Nanobody designs against a phage tail assembly chaperone

The target is a phage tail assembly chaperone from the Pseudomonas syringae group.

Target sequence: MKTQKGHWYAHIQTARVVWIFTQADLPEFNENDIEVIDVTSLAPRPQVGWVVIDGVLEPPPDQSVVELAAVERVWRDGQLTATQWLTGRHRDEIDLGDVLTLTADQYVELLTFRKALRDWPQGAQFPYATHRPSPPDWMAAQAL

Starting nanobody, numbered sequentially along the chain: EVQLVESGGGLVQAGGSLRLSCVASGITIGNNVMAWYRQPPGNERDWVATIRRDLTYYADSVKGRFTVSRDNAKNTLYLQMNSLEPEDTATYYCWDKEYDIWGQGTLVTVSS

The predicted pose of the binder on its target:
């Protein structure tokens, strides 16, 4: 079988990717000798070490999950740090008897968001970023 | 200076054997993707065999007759050619993909 220009191929051995190659690397292969999957249309592109599970190429579970989880914990911690001053200001305004910048409903939304952030690593959808807790709509207007 | 130098070509009778060598200097071949190509007289350069780490790949026309190997201690790539046929007559080239360099070639002539 001849390889095609512009295509990417995965050589599979014992249900794992052992090489990602192109036509420049290998002009042809025999399907009876090696298992090859065309991965040109796959996003993200598979890498050496990926596994075949039920006919689908996936990152190795430990490596992929650990890396995503680390990114999500850094993001979550950054969100908690970035919003901490809002809770502090609200408490100070209450203690001083000042006019409150956040309404009572907005403050509940803030605390609810910060609780969702703290609970993010325990969620069933963790560590997939498309399922991150969403901030309240008003939060973008609090630039200071 | 970085170069690949092929040797071991010559005239051989059909059914005979030769071993080609490709000695690298100025680089360490290690686990590089390396290949043998051949150019028959008056024809285009054709792929023969590729080695990557411990994995080897062969053109159907040479499979079972040719064996690619390397000896990292000697920094040398080999092509063992058995059961040679007149159609195997060509200049054989060694290629290192990682450095994108070619040897000068060694001529193999297989007579009937």
């Amino acid at each position: 079988m001849k390889t095609q220009k512009g295509h990417w191929y995965a050589h599979i051995q014992t249900a794992r990717v052992v090489w990602i190659f192109t036509q420049a690397d290998l002009p042809e292969f025999n399907e009876n000798d090696i298992e090859v999957i065309d991965v040109t249309s796959l996003a993200p592109r598979p890498q050496v070490g990926w596994v075949v599970i039920d006919g689908v190429l996936e990152p190795p579970p430990d490596q992929s999950v650990v890396e995503l989880a680390a990114v999500e914990r850094v993001w979550r911690d950054g969100q908690l740090t970035a919003t901490q001053w809002l809770t502090g200001r609200h408490r100070d305004e209450i203690d001083l008897g000042d006019v409150l910048t956040l309404t009572a409903d907005q403050y509940v939304e803030l605390l609810t968001f910060r609780k969702a952030l703290r609970d993010w690593p325990q969620g069933a959808q963790f560590p997939y970023a498309t399922h991150r807790p969403s901030p309240p709509d008003w939060m973008a207007a609090q630039a200071l | 200076e970085v170069q690949l130098v092929e040797s071991g070509g010559g005239l051989v009778q059909a059914g005979g054997s030769l071993r080609l060598s490709c000695v690298a200097s100025g680089i360490t071949i290690g686990n590089n993707v390396m290949a043998w190509y051949r150019q028959p007289p008056g024809n285009e350069r054709d792929w023969v065999a590729t080695i990557r780490r411990d994995l080897t790949y062969y053109a159907d026309s040479v499979k079972g007759r040719f064996t690619v190997s390397r000896d990292n201690a000697k920094n040398t790539l080999y092509l063992q050619m058995n059961s040679l046929e007149p159609e195997d007559t060509a200049t054989y080239y060694c290629w290192d993909k990682e450095y994108d360099i070619w040897g000068q070639g060694t001529l193999v002539t297989v007579s009937s």

All structures and binding effects described here are computed, not measured.

The first design makes two replacements in the starting nanobody, our initial reference: V33W in CDR1 and R52N in CDR2. Both old residues lie against the target's Trp19, and Arg52 also hydrogen-bonds to the backbone of its Val18. Predicted affinity falls, and the reference stands. The model finds no reliable binding mode. Tryptophan may crowd Trp19, but the two effects cannot be separated.

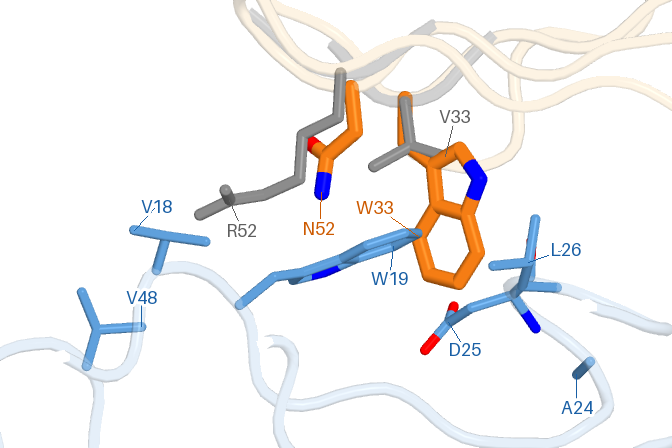
V33W and R52N overlaid on the earlier pose near target Val18 and Trp19, with old side chains gray, new ones orange and target residues blue. Only one of the repeated predictions is pictured each time, with dashes for its possible hydrogen bonds; the text goes by what most predictions agree on, which may be fewer bonds.

Next comes Y57R in CDR2. Tyr57 hydrogen-bonds to the target's His11 and nestles among His11, Trp19, Leu26 and Ile34. The replacement is predicted to be very damaging and is set aside. No dependable pose emerges, perhaps because a flexible, charged chain suits this largely hydrophobic patch poorly.

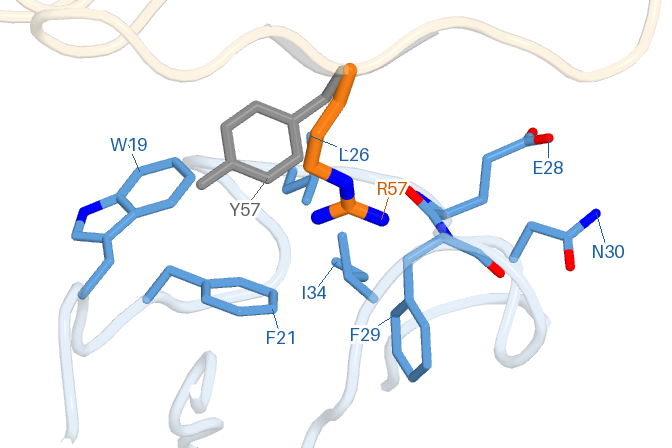
Y57R overlaid on the earlier pose, with target Trp19, Leu26 and Ile34.

G30S in CDR1 is paired with K97R in CDR3. Gly30 has no lasting contact with the target, while Lys97 rests against its Asp25 and forms a salt bridge there. Predicted affinity rises, making this design the reference. Ser30 stays clear of the target, whereas Arg97 keeps the salt bridge and also reaches the target's Ala24. Arginine's broad guanidinium group may cover this loop better, though serine could contribute indirectly.

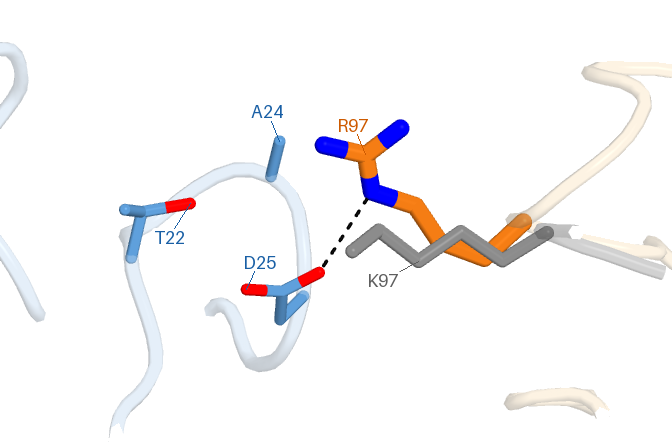
K97R beside target Thr22, Ala24 and Asp25.

N31D alters a CDR1 asparagine that has no persistent target contact. It is predicted to be advantageous and joins the reference. Asp31 makes no lasting contact either, so the contacts leave the gain unexplained.

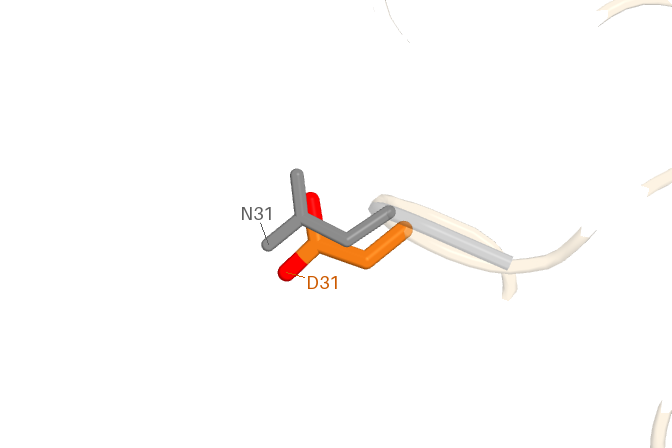
N31D, with no target residue near enough to draw.

R97G removes the side chain that pairs with the target's Asp25, lies against Ala24 and, in this reference, hydrogen-bonds to the Ala24 backbone. Predicted affinity falls sharply, so Arg97 stays. Gly97 loses hold of the target. The binder's Trp95 now touches Asp25, and its Thr50 trades packing on Leu26 for a hydrogen bond to the Asp25 backbone. Its Asp60 loses a hydrogen bond to the target's Asn30. The new contacts apparently cannot make up for the missing charge pair and packing.

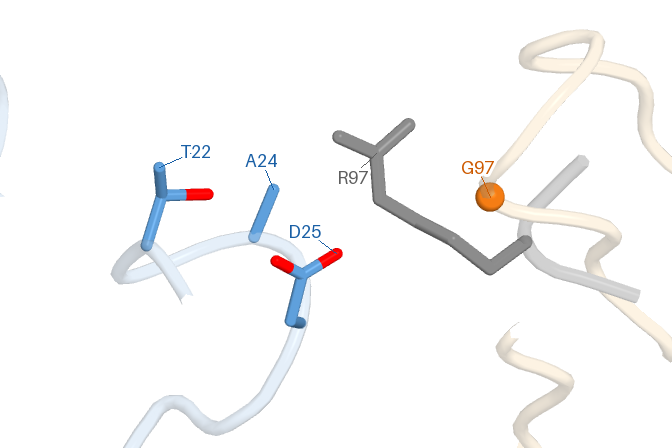
R97G near target Thr22, Ala24 and Asp25.

With Y57W, another aromatic takes the place of the tyrosine lying among the target's His11, Trp19, Leu26 and Ile34. The result is a large fall in predicted affinity, and the reference is unchanged. The pose becomes uncertain. An indole is bigger and cannot present tyrosine's hydroxyl to His11, so shape and hydrogen bonding may both matter.

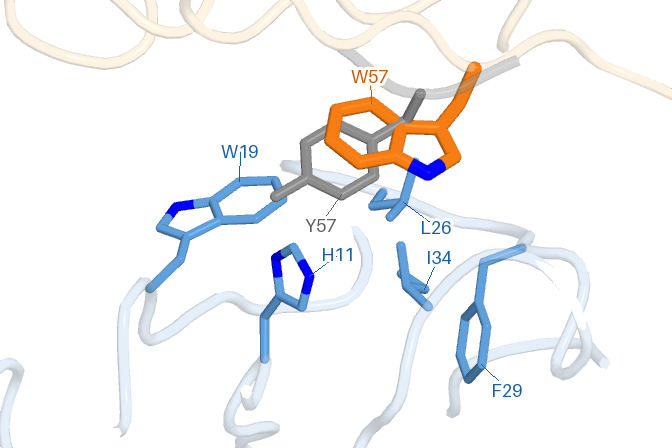
Y57W among target His11, Trp19, Leu26 and Ile34.

R52A shortens the CDR2 arginine that leans on the target's Trp19 and hydrogen-bonds to the Val18 backbone. Here predicted affinity rises, and Ala52 is carried forward. The hydrogen bond is gone, but alanine still touches Trp19, and the binder's Leu55 now does too. A compact nonpolar group probably lets the loop settle against the indole, which may be worth more than a hydrogen bond from a long, flexible chain.

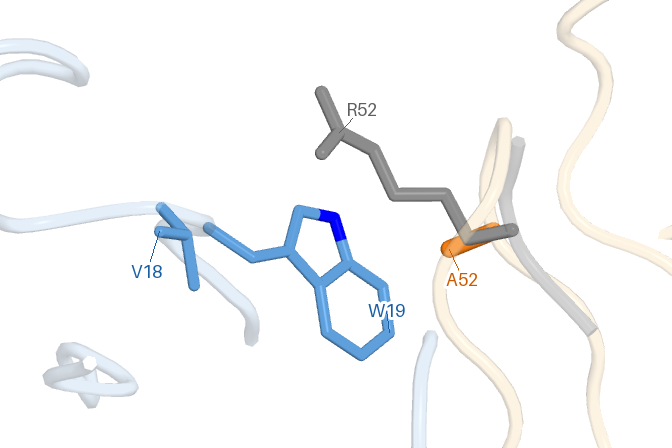
R52A next to target Val18 and Trp19.

T50I changes a CDR2 threonine in contact with the target's Leu26. It is predicted to be strongly damaging and is not kept. No convincing complex is modelled. Isoleucine might seem a natural partner for leucine, but it adds bulk and removes a hydroxyl, and this spot may tolerate neither change.

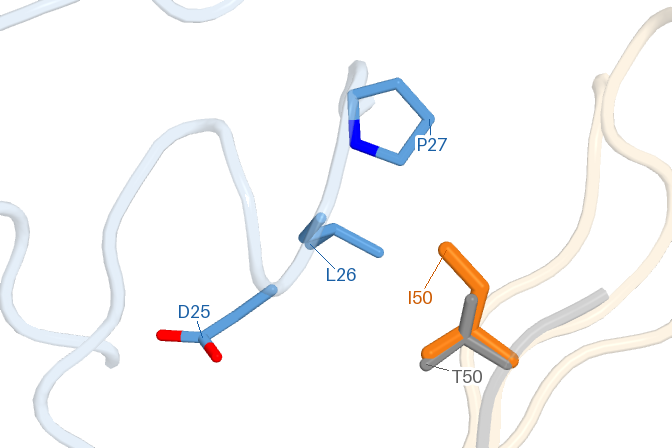
T50I overlaid on the earlier pose, with target Asp25, Leu26 and Pro27.

In R97P, proline replaces the arginine that covers the target's Ala24 and pairs with Asp25. Predicted affinity falls steeply, and the reference holds. Pro97 only grazes those residues, the binder shifts, and its Thr50 parts from Leu26. As with glycine, the loss of reach and positive charge is a likely cause, and proline may also distort CDR3.

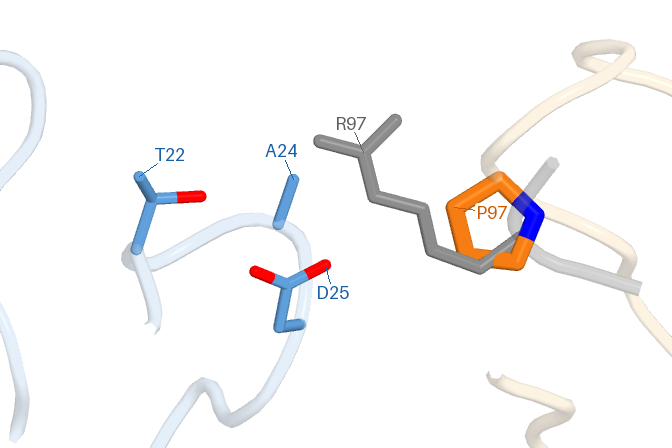
R97P with target Thr22, Ala24 and Asp25.

Y57F deletes only the hydroxyl of the tyrosine that hydrogen-bonds to the target's His11, keeping the ring that meets Trp19, Leu26 and Ile34. This is predicted to be severely damaging, so tyrosine remains. The model cannot place the binder with confidence. Because so little else changes, this is the clearest hint that the hydrogen bond to His11 helps anchor the interface.

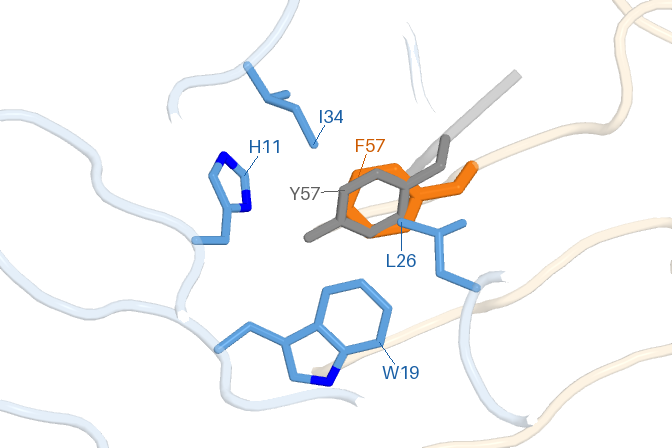
Y57F amid target His11, Trp19, Leu26 and Ile34.

A52G and R97N are made together. Ala52 touches the target's Trp19, and Arg97 engages its Ala24 and Asp25. Predicted affinity falls a long way, and neither is adopted. Gly52 and the binder's Leu55 both lose Trp19, and its Thr50 loses Leu26. Asn97 hydrogen-bonds to Asp25 and the Ala24 backbone, while the binder's Val33 and Trp95 pick up contacts with that same loop. Lost hydrophobic packing, the lost salt bridge or both could be responsible.

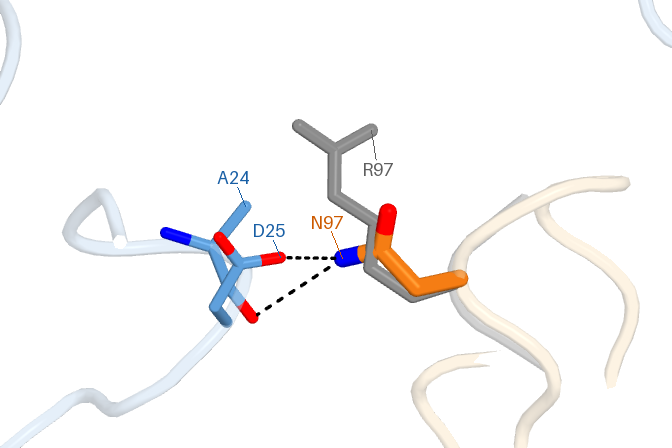
R97N near target Ala24 and Asp25, with the old binder overlaid on the new pose.

V33H puts an imidazole where the CDR1 valine meets the target's Trp19. The design is predicted to be highly damaging, leaving the reference as it is. His33 still touches Trp19, but the binder's Arg97 comes away from Ala24. That small difference hardly explains the outcome, although a larger, more polar ring may fit less well than valine.

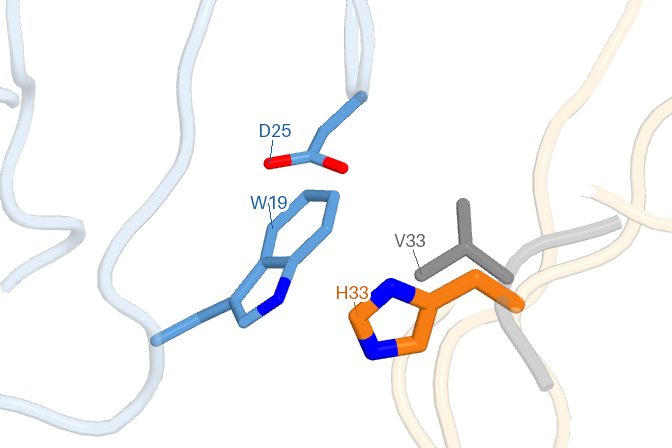
V33H with target Trp19 and Asp25.

L55N and Y57L both alter CDR2. Leu55 covers the target's Val18 and Trp19, and Tyr57 contacts its His11, Trp19, Leu26 and Ile34. A large fall in predicted affinity follows, and the pair is dropped. No trustworthy pose is found. Leucine cannot supply the hydrogen bond to His11, and the earlier changes at 57 suggest this could suffice, so the effect of Asn55 is unknown.

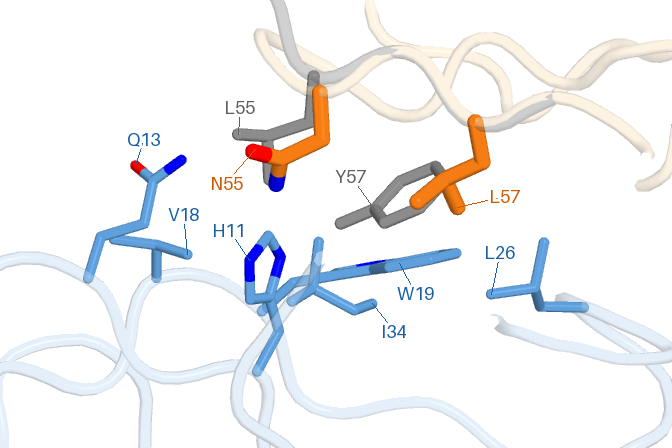
L55N and Y57L overlaid on the earlier pose, with target His11, Val18, Trp19, Leu26 and Ile34.

Another design combines Y57Q, at the tyrosine bonded to the target's His11, with R97L, at the arginine paired with its Asp25. Together they are predicted to be very damaging, and the reference keeps both old residues. The binding mode is unresolved. Glutamine can hydrogen-bond but has no ring, and leucine has no charge, so either could account for the loss.

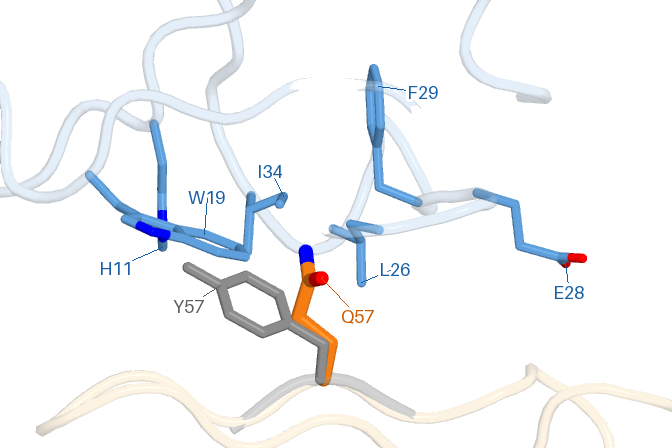
Y57Q overlaid on the earlier pose, near target His11, Trp19, Leu26 and Ile34.

T50W places a large aromatic where threonine touches the target's Leu26. Predicted affinity falls heavily, and Thr50 is retained. Again no reliable pose appears. Taken with isoleucine, this suggests little spare room here, though both also remove the hydroxyl.

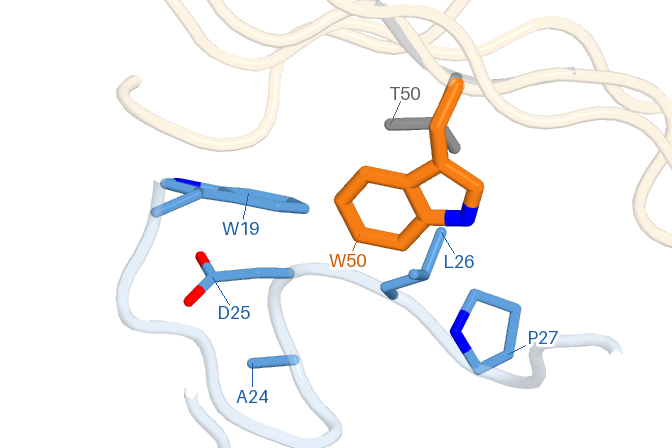
T50W overlaid on the earlier pose, with target Trp19, Asp25, Leu26 and Pro27.

The best design overall carries G30S, N31D, R52A and K97R. Its predicted affinity is far above that of the start, and its interface is modelled with confidence.

Final sequence: EVQLVESGGGLVQAGGSLRLSCVASGITISDNVMAWYRQPPGNERDWVATIARDLTYYADSVKGRFTVSRDNAKNTLYLQMNSLEPEDTATYYCWDREYDIWGQGTLVTVSS

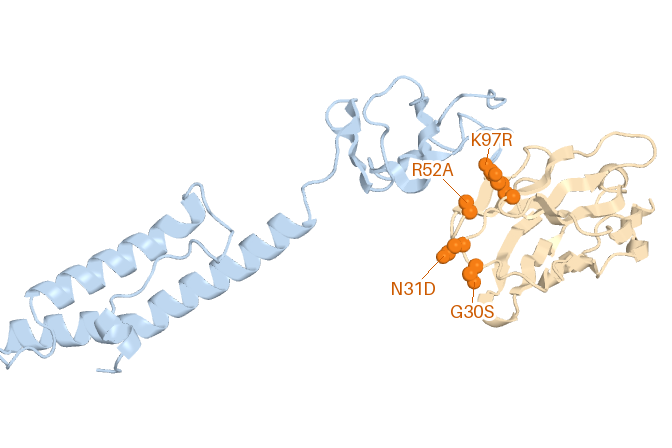
The final complex, with the target pale blue, the binder pale orange and side chains that differ from the start as orange spheres.

The predictions favor a binder that fits closely around the target's Trp19 and Leu26, with polar anchors at His11 and Asp25. Binder position 57 calls for tyrosine, offering both a ring and a hydroxyl. Position 97 favors a long, positively charged side chain, with arginine in the best design. Compact residues suit the space between: Val33 and Ala52 against Trp19 and Thr50 against Leu26, with Leu55 alongside covering Val18 and Trp19. Ser30 and Asp31 are kept in the binder without a clear structural explanation.

The binder's framework also takes part, though it was never varied. Trp47 lies on the target's Leu26, Pro27 and Glu28, Lys63 pairs with its Asp33, and Asp60 hydrogen-bonds to its Asn30 despite sitting near the like charge of Asp33. The predictions argue against adding bulk at binder positions 33 and 50, replacing Tyr57 even with another aromatic, or giving up the positive charge at 97.